The target was a bacterial single-stranded DNA-binding protein, with the sequence: MSRGLNKVQIIGHLGKDPEMRYTPSGKPVTTFTVAVSRTWNNAEGEKRSETEWFNVVTWGNLAEICKQYLVKGKQVYIEGHLKTRSWDDKEKEGVKHYRVEIVANEMMMLGDRRDSNNQTHEAETSSADALNTAVEDDFPF

The starting binder was an antibody Fv: VH: QVQLVQSGAEVKKPGASVKVSCKAFGYTFTRYNIHWVRQAPGQGLEWVGWIDPYNGKTRYAQKFQGRVTMTRDTSISTAYMELSRLRSDDTAVYYCARSRIGTSGRLDSWGQGTMVTVSS VL: DIQMTQSPSSVSASVGDRVTIACQASQYIDNNLNWYQQRPGKAPQLLIYAASNLHSGVPSRFSGSGSGTDFTLTINSLQPEDFATYYCQQSWELPLTFGGGTKLEIK

This is the structural model for those sequences.
Amino acid sequence: MSRGLNKVQIIGHLGKDPEMRYTPSGKPVTTFTVAVSRTWNNAEGEKRSETEWFNVVTWGNLAEICKQYLVKGKQVYIEGHLKTRSWDDKEKEGVKHYRVEIVANEMMMLGDRRDSNNQTHEAETSSADALNTAVEDDFPF
Amino acid sequence: QVQLVQSGAEVKKPGASVKVSCKAFGYTFTRYNIHWVRQAPGQGLEWVGWIDPYNGKTRYAQKFQGRVTMTRDTSISTAYMELSRLRSDDTAVYYCARSRIGTSGRLDSWGQGTMVTVSS
Amino acid sequence: DIQMTQSPSSVSASVGDRVTIACQASQYIDNNLNWYQQRPGKAPQLLIYAASNLHSGVPSRFSGSGSGTDFTLTINSLQPEDFATYYCQQSWELPLTFGGGTKLEIK
Repeated sequence: MSRGLNKVQIIGHLGKDPEMRYTPSGKPVTTFTVAVSRTWNNAEGEKRSETEWFNVVTWGNLAEICKQYLVKGKQVYIEGHLKTRSWDDKEKEGVKHYRVEIVANEMMMLGDRRDSNNQTHEAETSSADALNTAVEDDFPF
Repeated sequence: QVQLVQSGAEVKKPGASVKVSCKAFGYTFTRYNIHWVRQAPGQGLEWVGWIDPYNGKTRYAQKFQGRVTMTRDTSISTAYMELSRLRSDDTAVYYCARSRIGTSGRLDSWGQGTMVTVSS
Repeated sequence: DIQMTQSPSSVSASVGDRVTIACQASQYIDNNLNWYQQRPGKAPQLLIYAASNLHSGVPSRFSGSGSGTDFTLTINSLQPEDFATYYCQQSWELPLTFGGGTKLEIK
């Protein structure tokens, strides 16, 4: 049983289309990046911005859902926990590499779900569905 | 107010088919998957399958593969489950339930259930 | 398929008691565990999602805990309306699978 708290919540935009793979035991895993930007004014009144990139990993049923519905640029809410992954350098013995990932438990699409499904058909625009082009309310974080 | 309203009870003979409907109210129908879960009298809950109402894609439990078909009509916010070649052990209450896409099967609202009785 | 084992299968308790129901998954499911309450003759209703989060409108006397393979549902001050059967359910992979149920009877 865990004696600590490891919880992460982010809202941002996908940096690339999700990639899905299967483990040797057949379990699906989907990965993608989420860019989270913030803006503020410094002490001199100048606007500043900063973007943080998060590596998101999803497993199982959620992995299939993310692969099916997410595309580059989609705004999403992601909730999960942090996990540090490590591996040995292939060429330099004794050297390790590290990567912090968000292991997601929940995903919520913010904005238009249908537009992401239709973007792959450049030659045909008649497939736009007026019902599915309605923008959902912004998530009230 | 979110509500799933199912069609009424059915009595069928072995070998027949049944089609149960589930009409959704009070939410955006295409933002939630519809699951079908059954419960034999005095027994626990058994997942039958699900449908994504946006694109019609389905997944079925292996036990029902080849006998179940799930469909939907988005114009009337209604999902359907059809089970064929009925047997006496298909006698159960059949529930529809929704899960928000992205929650992986959190069944947050359920229909009232449809009793399907299969008897000779 | 992931097997979900609930214990006990039934429990008798008095109003005001603390009741704990256990659920074990046959393999790792992280926190992808939901709890449902089913009153006699009614459809199930969601109580707890993601192991420990109360669904909207659920009284605070209900709580859930656990991760990995072992989970618990706790009712801290049993009320007469809590007479029902309780099910756990994993949402880690398809097919979704449920525990066998725990029938809670009030003495």

The site joined a helical face (N61, E64, I65, Q68, Y69) to strands bearing K27, W59 and N105 through M109, with R113 nearby. Binder residues are marked VH or VL and numbered sequentially along each chain; unmarked residues belong to the target. All structures and outcomes here were computed, and none came from an assay.

Round 1 changed VH D to I at position 52 and VH R to K at position 59. With these edits, predicted affinity fell sharply. VH D52 had hydrogen-bonded to Q68 and Y69 and paired with R113, while VH R59 formed a salt bridge with E64. The variant could not be placed reliably. Lysine kept its position positive, but isoleucine offered neither charge nor hydrogen bonds, making it the likelier cause.

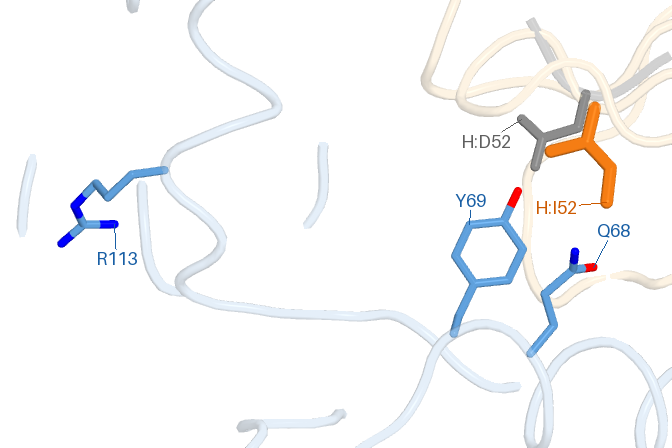
VH D to I at position 52, with the old side chain gray, the new one orange, and target Q68, Y69 and R113 blue. Each close-up shows one of several predicted models, with close polar atoms joined by dashes; the text goes by what most predictions agree on, which may be fewer bonds.

Round 2 changed VH Y to R at position 54 and VH G to A at position 105. Relative to the starting design, the variant was predicted to bind far worse, and no dependable structure emerged. VH Y54 had rested against R113 and R114, whereas VH G105 had no lasting contact. Charge repulsion or a restricted CDR-H3 backbone could have been responsible.

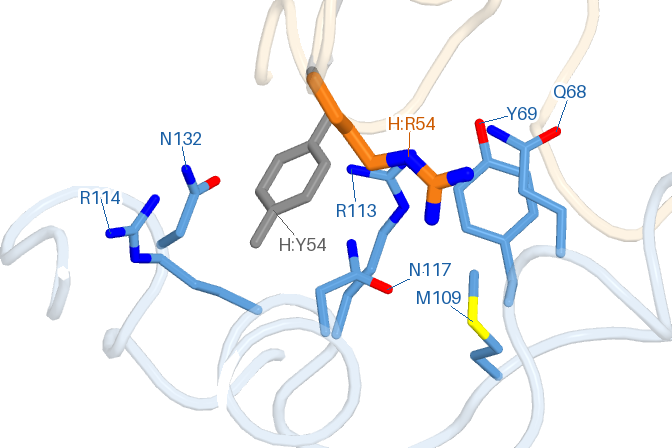
VH Y to R at position 54, overlaid on the earlier pose beside Y69, R113 and R114.

Round 3 changed VH T to E at position 30 and VH T to S at position 103. Versus the starting design, this was the stronger predicted binder, and it became the best design so far. VH E30 kept the backbone hydrogen bond to R113. VH S103 only grazed E106 and M107, where threonine had packed against E106, and VH S104 lost its packing with N61. These contacts did not explain the gain.

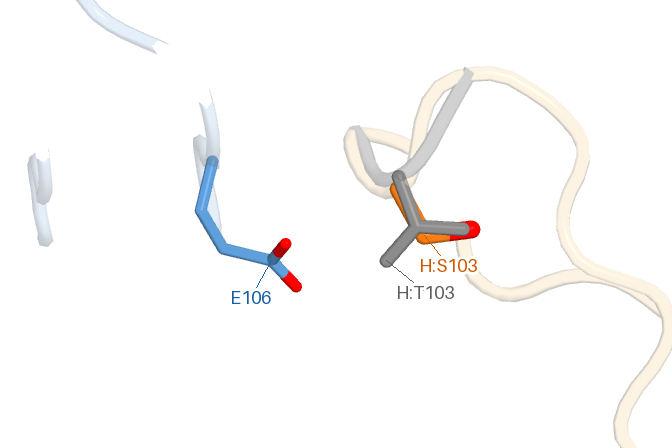
VH T to S at position 103, beside E106.

Round 4 changed VH I to F at position 101 and VL E to W at position 93. So edited, the binder was expected to hold the target much less strongly, and its placement was uncertain. VH I101 had lain against Y69 and M109, and VL E93 had paired with K27. Crowding at the first site or the missing charge at the second may have mattered.

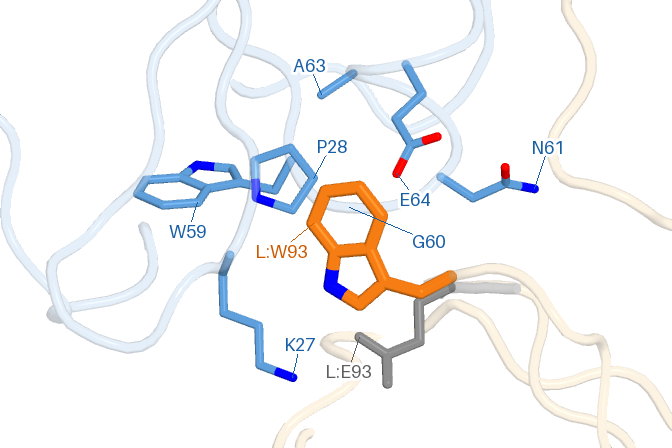
VL E to W at position 93, overlaid on the earlier pose near K27, W59 and N61.

Round 5 changed VH S to T at position 103 and VL W to F at position 92. The variant was modelled as about as good a binder as the best design so far, and was not kept. VH T103 regained packing with E106, as did VH S104 with N61. VL F92 gave up contact with F139 but retained W59 and the backbone hydrogen bond with N61, suggesting that a smaller ring sufficed.

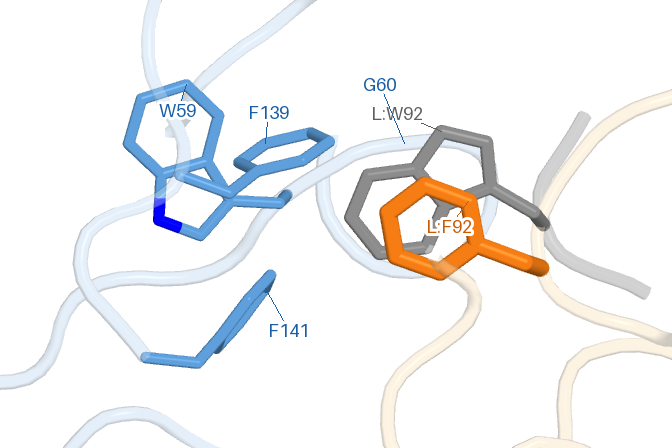
VL W to F at position 92, with W59 and F139.

Round 6 changed VH I to Y at position 101 and VH R to L at position 106. In prediction it looked like a far worse binder than the best design so far, with no trustworthy binding geometry. Leucine could not reproduce the salt bridge from VH R106 to E106, and tyrosine may have been too bulky for the space isoleucine occupied beside Y69 and M109.

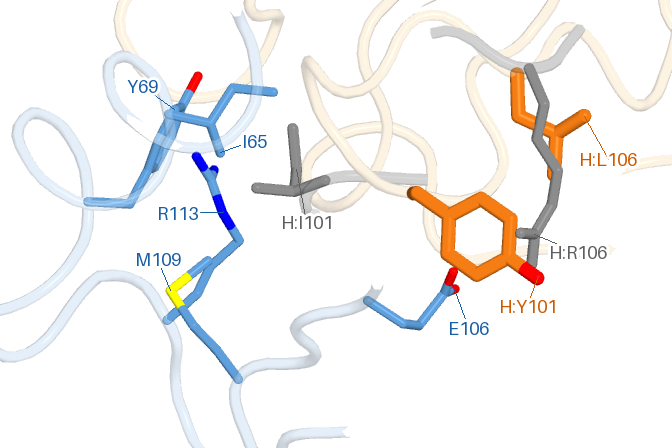
VH I to Y at position 101 and VH R to L at position 106, overlaid on the earlier pose near Y69, E106 and M109.

Round 7 changed VH N to D at position 55 and VH R to Y at position 59. Computed affinity dropped steeply, and the complex was left ill defined. VH N55 had merely brushed R114, but VH R59 had paired with E64. Removing that charge partner was a plausible cost, although the added aspartate could also have contributed.

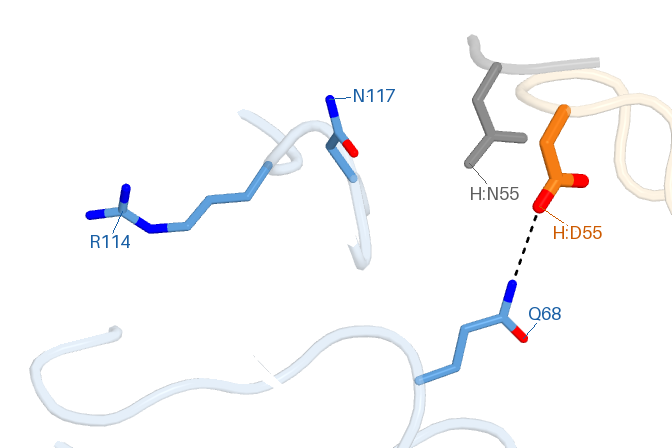
VH N to D at position 55, near Q68, R114 and N117.

Round 8 changed VH W to K at position 50 and VH R to M at position 100. Relative to the best design so far, predicted binding was far worse. VH W50 by then had no stable target contact, while VH R100 paired with E106, hydrogen-bonded to the M107 backbone and lay against M108. The new contacts could not be assigned. Methionine lacked arginine's polar head, and losing tryptophan may have disturbed the antibody's own packing.

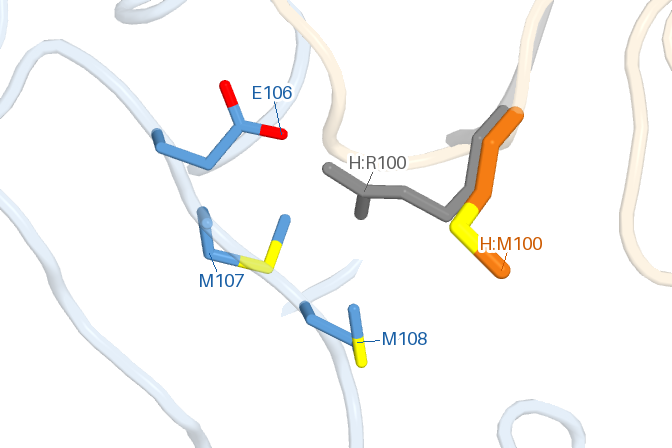
VH R to M at position 100, overlaid on the earlier pose beside E106, M107 and M108.

Round 9 changed VH E to T at position 30 and VH N to F at position 33. Versus the best design so far, the variant was the stronger binder in the model, and both edits were carried forward. VH N33 had scarcely reached Y69, whereas VH F33 packed against both I65 and Y69. VH position 30 lost its backbone bond to R113, so covering the helix's nonpolar surface seemed the likelier source of the gain.

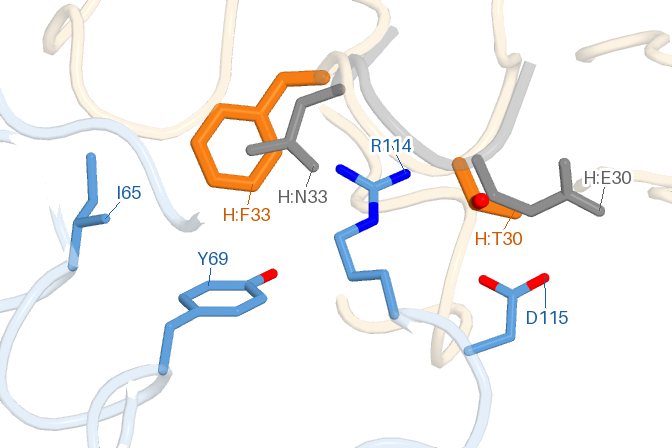
VH E to T at position 30 and VH N to F at position 33, with I65, Y69 and R114.

Round 10 changed VL N to I at position 31 and VL W to F at position 92. Edited this way, the antibody was predicted to bind more strongly, and it became the best design so far. VL I31 settled against N105, which the asparagine had only skimmed in the preceding design. VL F92 preserved the contacts with W59 and N61. Since the same ring swap had accompanied no clear change in round 5, closer packing at N105 was the more plausible benefit.

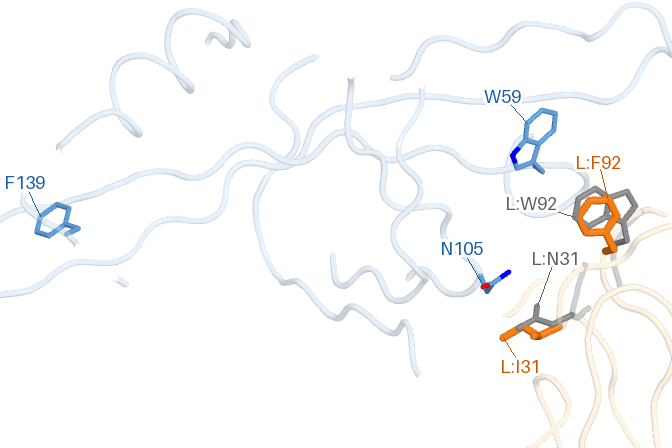
VL N to I at position 31 and VL W to F at position 92, with W59, N105 and F139.

Round 11 changed VH S to L at position 103 and VL I to N at position 31. The variant was computed to be a worse binder than the best design so far. VL N31 traded packing on N105 for a hydrogen bond. VH L103 pressed against E106, while VH R100 lost its salt bridge to E106 and its bond to the M107 backbone. Leucine may have intruded on that polar network.

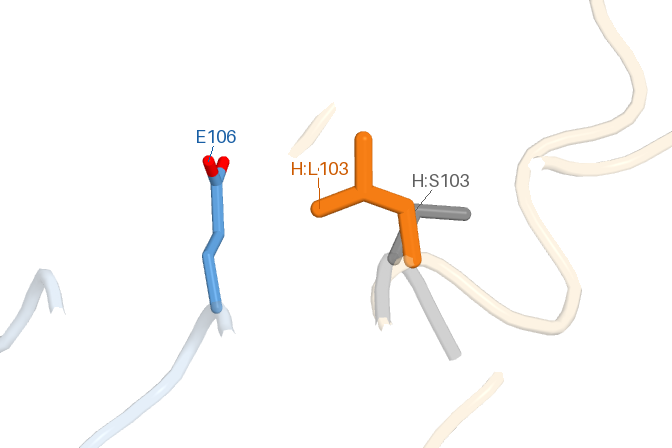
VH S to L at position 103, beside E106.

Round 12 changed VH Y to F at position 54 and VH I to W at position 101. As modelled, it looked like a far worse binder than the best design so far. VH F54 still lay against R113, and VH W101 reached beyond Y69 to I65, M107, M109 and R113. VL N32 and VL N53 gained hydrogen bonds to N105 and K7, respectively, but VH R100 lost its bond to the M107 backbone. The large indole may have won its contacts by distorting the loop's fit.

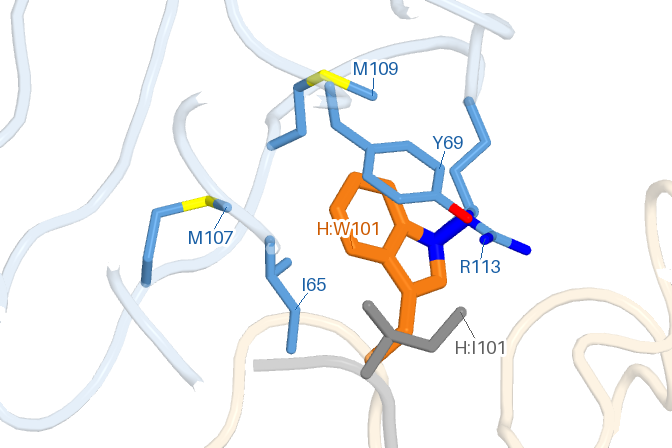
VH I to W at position 101, among I65, Y69, M107, M109 and R113.

Round 13 changed VH R to K at position 31 and VH Y to R at position 54. Predicted affinity stayed about level, and neither edit was kept. VH R31 had only grazed G111 and R113, and lysine made no lasting contact. VH R54 packed against Y69 in place of R113. This tolerance of arginine cast suspicion on the glycine edit in round 2, though the backgrounds differed.

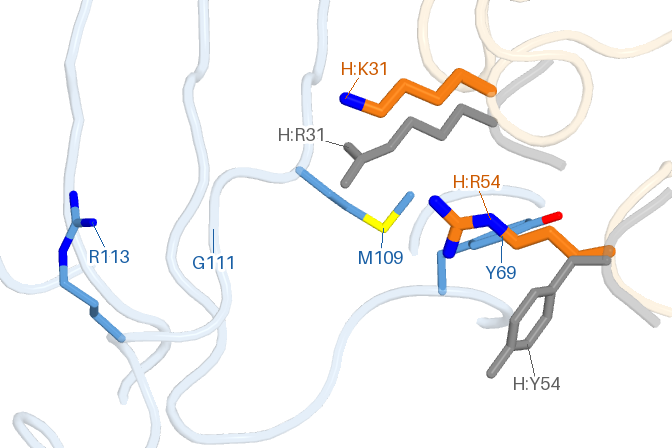
VH R to K at position 31 and VH Y to R at position 54, with Y69, G111 and R113.

Round 14 changed VH R to G at position 31 and VL I to N at position 31. Relative to the best design so far, the variant was expected to bind worse. Glycine lost the faint contacts with G111 and R113, and VL N31 again replaced packing on N105 with a hydrogen bond. The parallel with round 11 supported isoleucine there without isolating its effect.

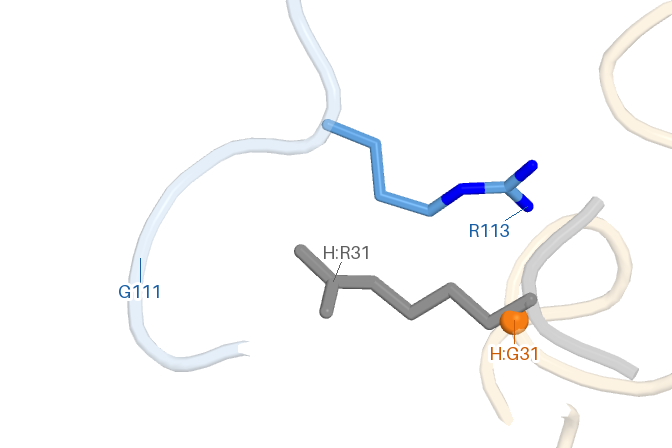
VH R to G at position 31, near G111 and R113.

Round 15 changed VH G to L at position 102 and VH S to N at position 104. Versus the best design so far, this was much the weaker predicted binder, and it found no convincing position on the target. VH G102 and VH S104 had hydrogen-bonded through their backbones to M107 and N61, respectively. Larger side chains probably obstructed that close approach.

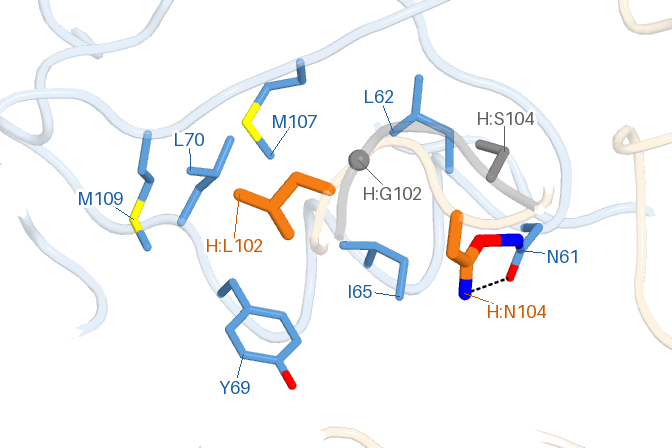
VH G to L at position 102 and VH S to N at position 104, with N61, I65 and M107.

The best design overall came from round 10: VH: QVQLVQSGAEVKKPGASVKVSCKAFGYTFTRYFIHWVRQAPGQGLEWVGWIDPYNGKTRYAQKFQGRVTMTRDTSISTAYMELSRLRSDDTAVYYCARSRIGSSGRLDSWGQGTMVTVSS VL: DIQMTQSPSSVSASVGDRVTIACQASQYIDINLNWYQQRPGKAPQLLIYAASNLHSGVPSRFSGSGSGTDFTLTINSLQPEDFATYYCQQSFELPLTFGGGTKLEIK

It differed from the start by VH N to F at position 33, VH T to S at position 103, VL N to I at position 31 and VL W to F at position 92. It was predicted to bind far better than the starting design, with moderate confidence in the modelled interface.

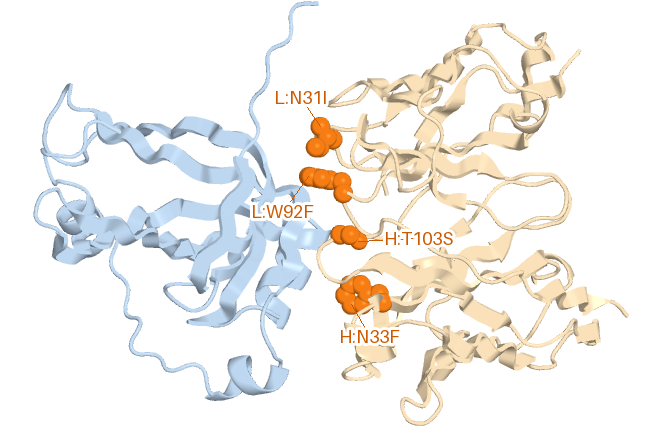
The final complex, with the target pale blue, the binder pale orange and the side chains that differ from the start as orange spheres.

Because edits came in pairs, single-position preferences remained inferences. The predictions favored nonpolar side chains of fitting size: VH F33 over I65 and Y69, VH I101 against Y69, VL I31 against N105, and an aromatic ring at VL position 92 against W59. Around these they favored keeping VH D52 bonded to Y69, along with complementary charges: VH R59 for E64, VH R100 and VH R106 for E106, and VL E93 for K27. They also favored small residues at VH positions 102 to 104, where the loop backbone met M107 and N61. They disfavored variants that removed those charge pairs, put an aromatic ring at VH position 101, or added bulk to the tip of CDR-H3.